A binder for this site on a DUF1493 family protein from Flavobacterium faces a mixed chemical problem. The surface is mostly helical, with hydrophobic side chains lying close to charged ones. Covering hydrophobic groups is generally favorable, but burying a charge costs energy unless a new partner replaces the water around it.

The target sequence is: MPLSLGLRDEENERINNQLKKLISLVFVPDGWSDTTADEDLSQIGLSLGKLKGITPDELNNHLKDTGLDWANIELFADFMAELSQKQEFENLKPKAVSLYSFIQMGSKMFSFDITSKIARLKQ

The starting binder is a nanobody (VHH) of 124 residues: EVQLLESGGGEVQPGGSLRLSCAASGFTLSNYLMSWYRQAPGKQREWVSYIMYANIIGYAESVKGRFTISRDNAKNTLYLQMSSLRAEDTAVYYCAKRPPFSAGGVSESAYDVWGQGTLVTVKP

Computed backbone of the complex, before any changes:
Amino acid sequence: MPLSLGLRDEENERINNQLKKLISLVFVPDGWSDTTADEDLSQIGLSLGKLKGITPDELNNHLKDTGLDWANIELFADFMAELSQKQEFENLKPKAVSLYSFIQMGSKMFSFDITSKIARLKQ
Amino acid sequence: EVQLLESGGGEVQPGGSLRLSCAASGFTLSNYLMSWYRQAPGKQREWVSYIMYANIIGYAESVKGRFTISRDNAKNTLYLQMSSLRAEDTAVYYCAKRPPFSAGGVSESAYDVWGQGTLVTVKP
Repeated sequence: MPLSLGLRDEENERINNQLKKLISLVFVPDGWSDTTADEDLSQIGLSLGKLKGITPDELNNHLKDTGLDWANIELFADFMAELSQKQEFENLKPKAVSLYSFIQMGSKMFSFDITSKIARLKQ
Repeated sequence: EVQLLESGGGEVQPGGSLRLSCAASGFTLSNYLMSWYRQAPGKQREWVSYIMYANIIGYAESVKGRFTISRDNAKNTLYLQMSSLRAEDTAVYYCAKRPPFSAGGVSESAYDVWGQGTLVTVKP
């Protein structure tokens, strides 16, 4: 079997649920704190501070090396894109664009939805 | 052209149930954050619930446990199942589409397409 699938299905499901939580905290901020976000991010070796400092290429490689499936990598890009709408996190915007592009190149699939996300983020 | 069309409103007794539908055309509903809003007579429009891609769901505190948002991707339709209805749930209910990455959380200004609304009346 030449195929490497990265994380097991159960681990990807757990990470999927955590990313959904992170995104919802951006929308409904009553439960948001840097500590809460950092706890969830730590499950994939990240933190808000690291996200501010990491280069786009370093982030793309980190997520690939962590073994997230493409659906979870897209969901992480969505989290960064939503968070980048806050002034404090504006520098995440080009990193989210880079990650969307990384998904399209790496998965070898054109996605009209990802293309639309990139276009709207750059407005 | 992008459109949203609500249906399923009507009169219901207190404690009753009603299911609202919102048919979307011109876009794939599951790719966007979709919300239900409502506007009672003389009140500002208020957020009720959202569902976004990957089935991330949220509810206003006033409706938690009584309302369920869902969608049917094959029919490109959003639903709001309402139960244990109360007089204060009387309102025109709207569905709305949010563009990706809009600031403002569940703020009304964060949404770019709105339906025409469907009236729900809970009798006293």

Numbering is sequential along each chain and follows no antibody scheme. The structures and binding effects described here, however plausible, are computed predictions and not measurements.

In the starting model, binder residues L33, Y50, M52 and R98 gather around target F27, and R98 also forms a salt bridge with target E82. The binder's CDR2 loop reaches target K20, I23 and D78, while P100 and F101 of CDR3 lie against the helical stretches around target E82 and R120. Each candidate carries one mutation and is compared with the working design, the best one so far.

With the starting nanobody as reference, predicted affinity decreases following A103→S. This CDR3 alanine only grazes target Q85, and with serine the binder cannot be placed reliably on the target. An added hydroxyl may be costly to shield from water, but so marginal a contact does not really explain the loss.

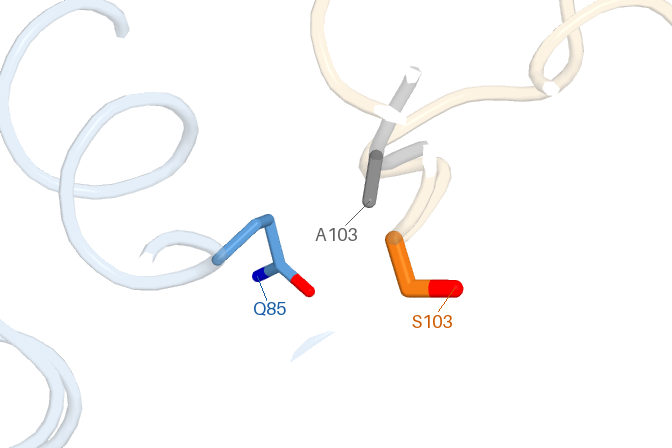
Binder mutation A103→S beside target Q85, with the old side chain in gray, the new one in orange and the target in blue. Each close-up shows one of several predicted models, with close polar atoms joined by dashes; the text counts only contacts that most of the models share.

F101→L leaves the nanobody a weaker binder in the prediction. The CDR3 phenylalanine rests against target A81, E82, Q85, K117 and L121, whereas the leucine candidate yields no dependable model of the complex. Leucine is also hydrophobic but smaller, so perhaps the interface, as it stands here, relies on the ring's broad surface.

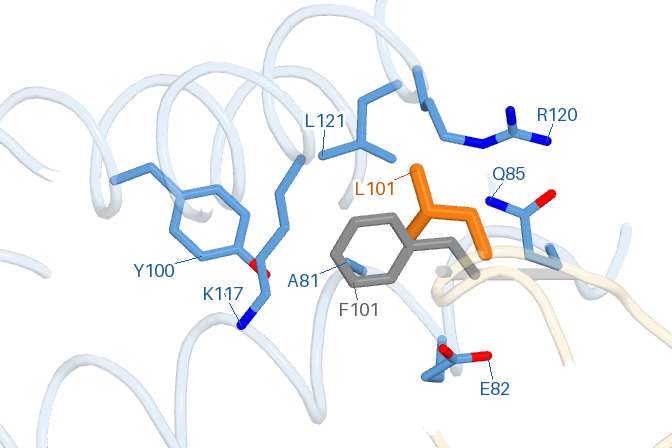
Binder F101→L among target A81, E82, Q85, K117, R120 and L121.

I56→Y makes modelled binding weaker. From CDR2, the isoleucine touches target K20 and I23, a natural match for an aliphatic group, since much of a lysine side chain is hydrocarbon. Tyrosine may be too bulky here, although the candidate's position is too uncertain to show a clash.

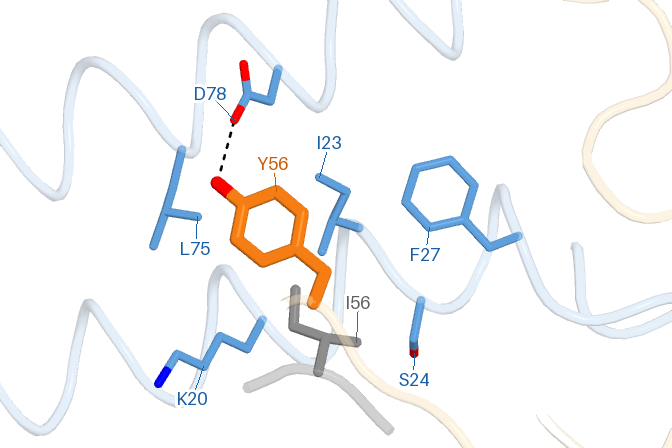
Binder I56→Y with target K20, I23, S24 and F27.

Y53→F is a predicted loss for binding. This CDR2 tyrosine lies against target D78, and no trustworthy arrangement emerges once it becomes phenylalanine. The mutation removes only a hydroxyl, which suggests that the nearby carboxylate prefers a neighbor able to donate a hydrogen bond.

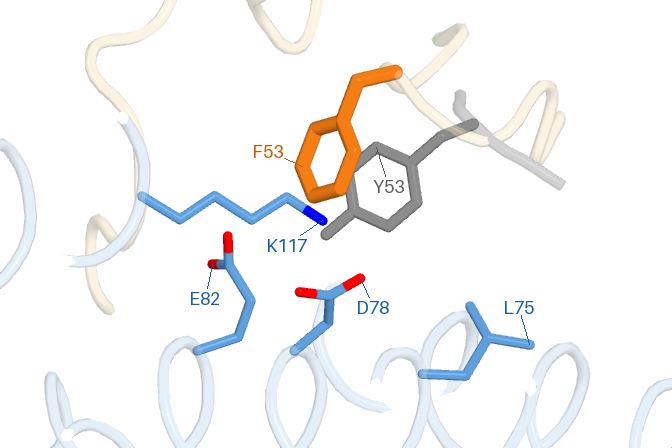
Binder Y53→F with target L75, D78, E82 and K117.

For A54→S, the computed call is weakened binding relative to the working design. The CDR2 alanine makes a backbone hydrogen bond with target K20, while the serine candidate has no well-defined binding mode. Serine offers the same backbone groups, so that contact leaves the result unexplained. The starting nanobody remains the working design.

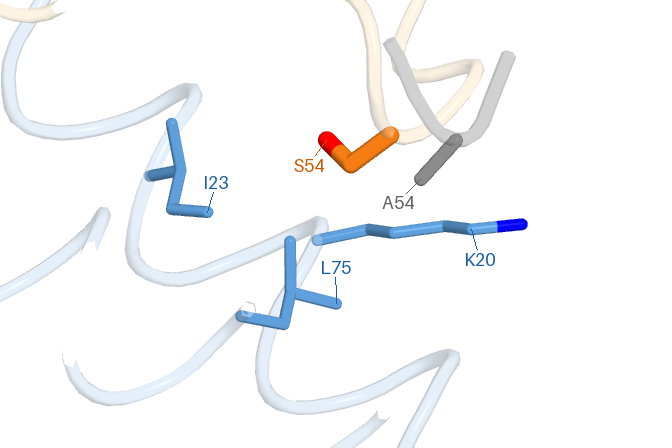
Binder A54→S, laid onto the earlier design's pose, with target K20, I23 and L75.

The prediction places Y50→F far above the working design. Tyrosine at this CDR2 position contacts target F27; phenylalanine keeps that contact and adds target S24 and V28. A likely reading is that a ring with no hydroxyl to satisfy can settle more fully against this largely nonpolar patch. The same chemical change is unfavorable at binder position 53, beside an aspartate, so the value of a hydroxyl depends on its surroundings. F50 is carried forward.

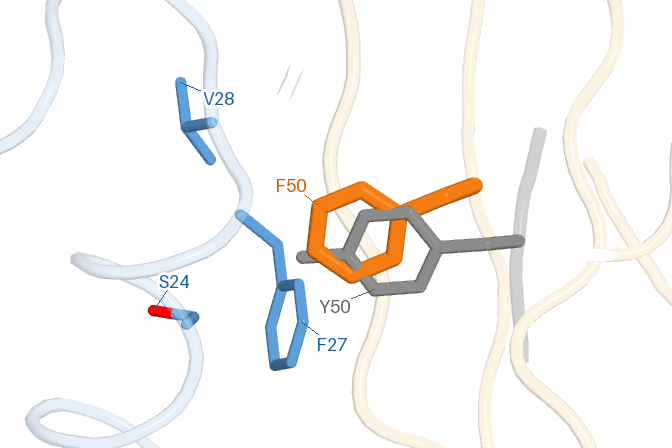
Binder Y50→F with target S24, F27 and V28.

Following M52→I, expected affinity falls below that of the new working design. The CDR2 methionine spans target I23 and F27, but the shorter, branched isoleucine reaches only F27. Elsewhere, binder Y53 gains a hydrogen bond to target E82 and a contact with target K117, and binder V106 gains a backbone-to-backbone hydrogen bond with target F27. These additions do not rescue the candidate, possibly because the flexible methionine fits the local shape better. M52 stays.

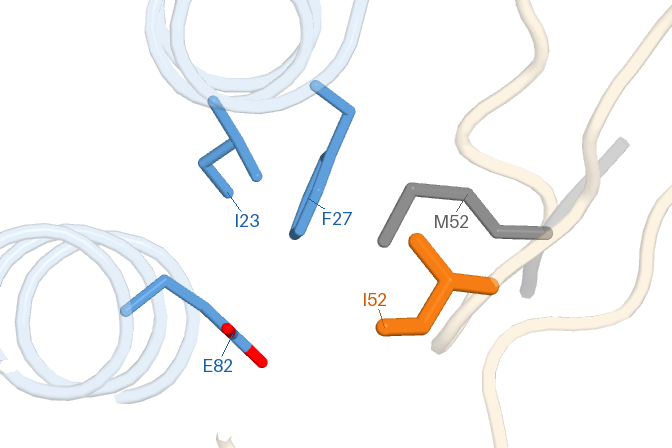
Binder M52→I with target I23, F27 and E82.

F101→L, now made alongside F50, leaves the nanobody a stronger predicted binder. In the working design, the phenylalanine contacts target A81, E82, Q85, K117, R120 and L121 and makes a backbone hydrogen bond with E82. Leucine retains all of this except the K117 contact, so the contacts alone do not account for the gain.

The two tests of this mutation differ only at binder position 50. Perhaps F50 seats the nanobody securely enough for the smaller leucine to find a comfortable fit. A mutation rejected in one background can deserve another test in a new one. The working design now carries Y50→F/F101→L.

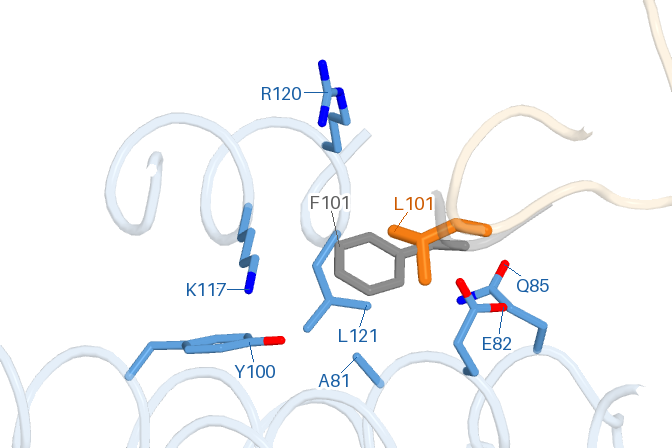
Binder F101→L with target A81, E82, Q85, K117, R120 and L121.

V106→I makes computed binding weaker. Both side chains at this CDR3 position touch target F27 and P29, so the added carbon finds no new partner. Meanwhile, binder Y53 loses the hydrogen bond it makes to target D78 in the working design, and binder L101 loses its backbone hydrogen bond with target E82. The extra bulk may nudge the binder enough to disturb these bonds, which need precise geometry.

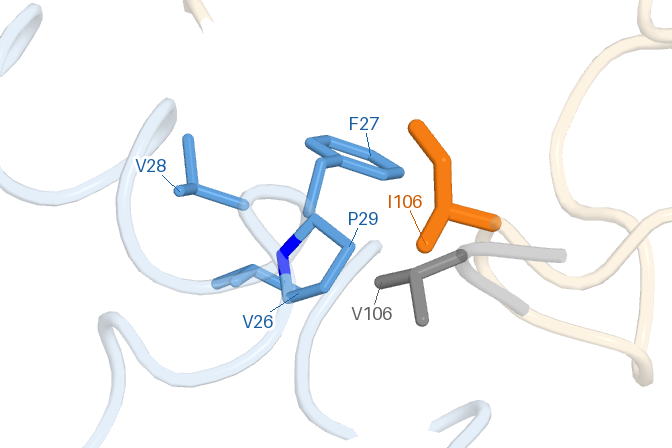
Binder V106→I with target V26, F27, V28 and P29.

L101→T is a large loss for predicted binding. Leucine sits against target A81, E82, Q85, R120 and L121, whereas threonine merely brushes target K117, R120 and L121 and lacks the backbone hydrogen bond with E82. Threonine is probably too short and too polar for a surface built from nonpolar side chains and the hydrocarbon stems of polar ones.

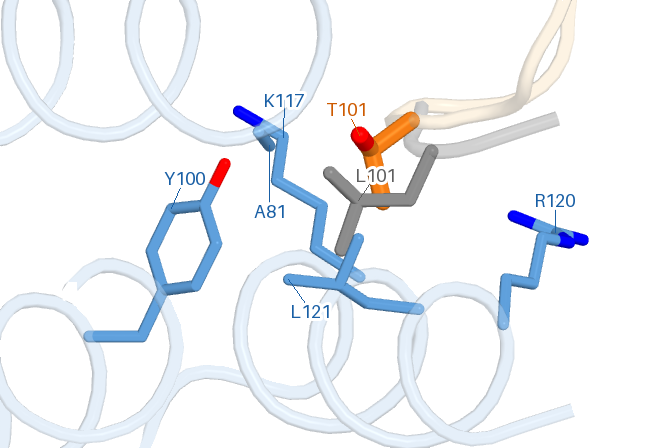
Binder L101→T, with the old binder laid onto the new pose, beside target A81, K117, R120 and L121.

For P100→G, the prediction is much weaker binding than the working design's. The CDR3 proline contacts target R120, and the glycine candidate cannot be positioned with confidence. Proline restricts the backbone while glycine frees it, so the mutation plausibly both removes a contact and loosens the loop that presents binder L101.

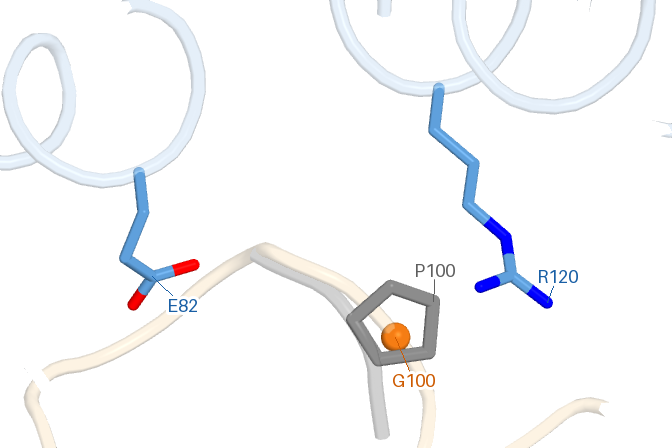
Binder P100→G with target E82 and R120.

Modelling puts F50→S far below the working design. Serine still touches target F27 but gives up target S24 and V28. Binder M52 also parts from target I23, and binder R98 from target F27, although binder I56 now reaches that ring. A small polar group apparently cannot fill the space the phenylalanine leaves, and the neighboring contacts rearrange.

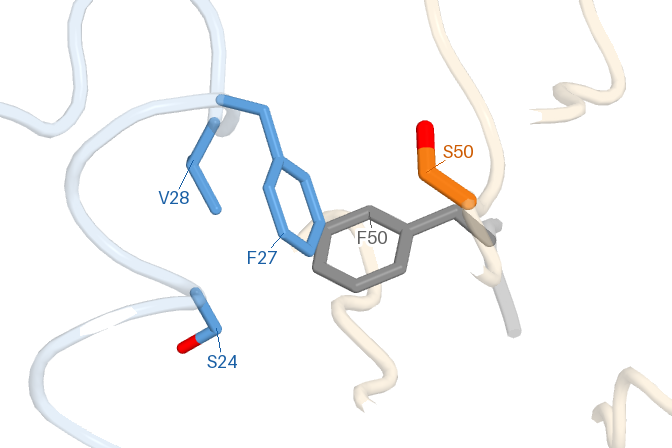
Binder F50→S with target S24, F27 and V28.

Predicted affinity drops sharply from that of the working design following L33→G. The CDR1 leucine lies against target F27, while glycine makes no lasting contact. Also lost are binder M52's contact with target I23 and the hydrogen bonds linking binder Y53 to target D78 and binder L101 to target E82. Such scattered effects suggest that L33 supports the adjacent loops as well as touching the target.

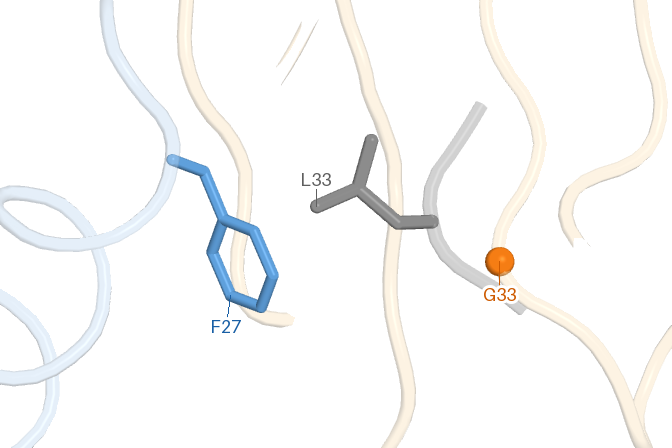
Binder L33→G with target F27.

L101→I is expected to leave the nanobody a weaker binder. Isoleucine keeps the backbone hydrogen bond with target E82 and the contacts with target Q85, R120 and L121, but trades packing against A81 and E82 for a contact with K117. Because the two side chains are isomers, shape is the likely cause: isoleucine branches closer to the backbone.

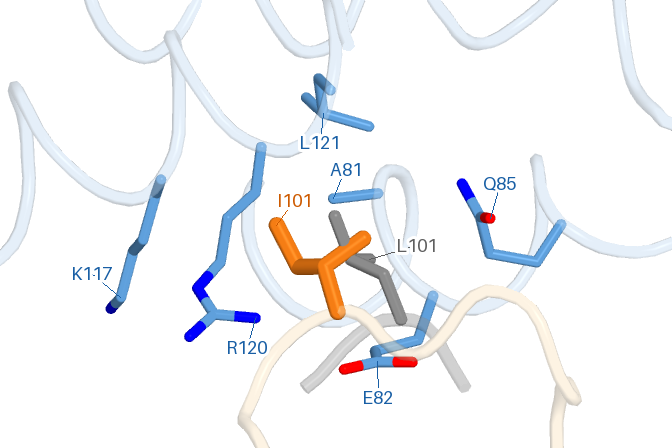
Binder L101→I with target A81, E82, Q85, K117, R120 and L121.

R98→Y makes modelled binding far weaker. This CDR3 arginine does two jobs, lying against target F27 and pairing its positive charge with target E82. Tyrosine could in principle pack against a ring, but it cannot form the salt bridge. The missing charge is a reasonable explanation, though the candidate gives no reliable structure in which to check it.

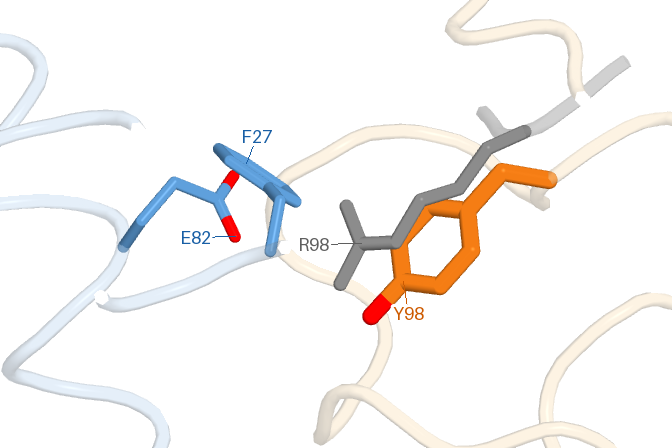
Binder R98→Y with target F27 and E82.

L101→Q is a heavy loss for computed binding. Of leucine's partners, glutamine keeps only target R120, and it forms a new hydrogen bond to target Q123. The salt bridge between binder R98 and target E82 disappears as well. The amide seems to seek a polar partner away from leucine's patch, and that bond is poor compensation for what is given up.

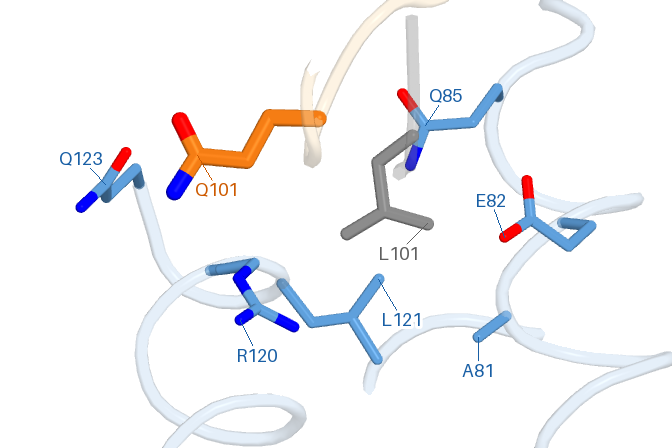
Binder L101→Q with target A81, E82, Q85, R120, L121 and Q123.

With F50→M, binding is predicted to weaken relative to the working design. Methionine maintains contact with target S24 and F27 but misses V28. The penalty is smaller than for serine, consistent with a position that rewards nonpolar bulk and is best filled by a flat ring without a hydroxyl. The working design is still Y50→F/F101→L.

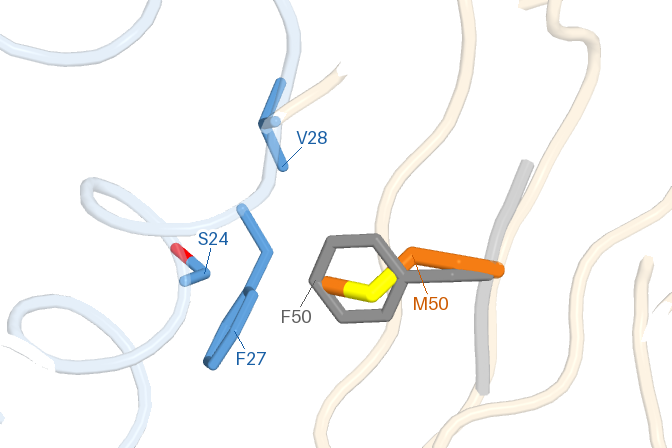
Binder F50→M with target S24, F27 and V28.

The prediction ranks V106→S above the working design. Valine touches target F27 and P29, and serine only F27. Binder M52 also loses its contact with target I23, and binder I56 one with target S24, so the contacts offer no direct explanation. Since the larger isoleucine fares worse than valine, a small, easily hydrated side chain may let CDR3 sit more comfortably. The result also shows that M52's contact with I23 is not indispensable. S106 is kept.

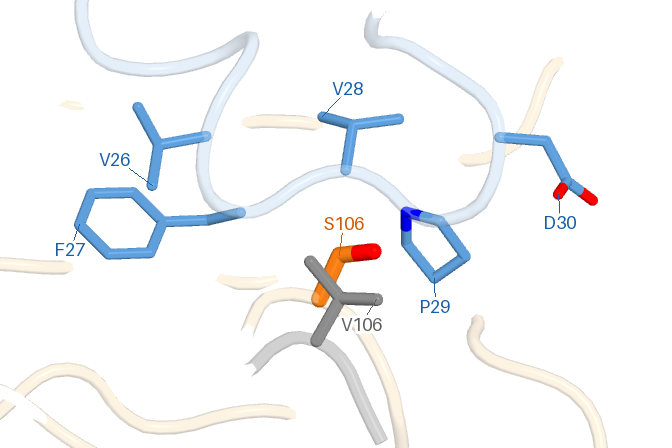
Binder V106→S with target V26, F27, V28, P29 and D30.

The best design overall is Y50→F/F101→L/V106→S. It is predicted to bind far better than the starting nanobody, and its interface is modelled with confidence.

Its sequence is: EVQLLESGGGEVQPGGSLRLSCAASGFTLSNYLMSWYRQAPGKQREWVSFIMYANIIGYAESVKGRFTISRDNAKNTLYLQMSSLRAEDTAVYYCAKRPPLSAGGSSESAYDVWGQGTLVTVKP

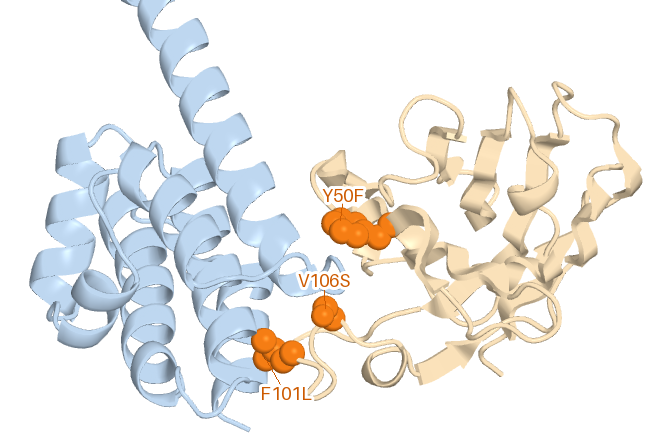
The whole final complex, with the target in pale blue, the binder in pale orange and the side chains from Y50→F/F101→L/V106→S as orange spheres.

The predictions favor a binder that surrounds target F27 with well-fitted, mostly nonpolar side chains: leucine at binder position 33, phenylalanine at 50 and methionine at 52. In the final model, framework W47 extends this cover to target V28 and P29, though no mutation tests its contribution. Arginine at binder position 98 links the F27 patch to target E82. On the neighboring helical surface, the preference is for proline at binder position 100 and a sizeable hydrophobic residue at 101, with leucine the best of those tried once F50 is present.

Around these anchors, the predictions favor binder Y53 as a hydrogen-bond donor to target D78, an aliphatic residue at binder position 56, alanines at 54 and 103, and a small serine at 106. They argue most strongly against glycine at 33 or 100, serine at 50, polar side chains at 101 and replacing the charged R98 with tyrosine. Extra bulk at 56 or 106 and branching near the backbone at 52 or 101 are also best avoided, even where such a mutation adds new contacts.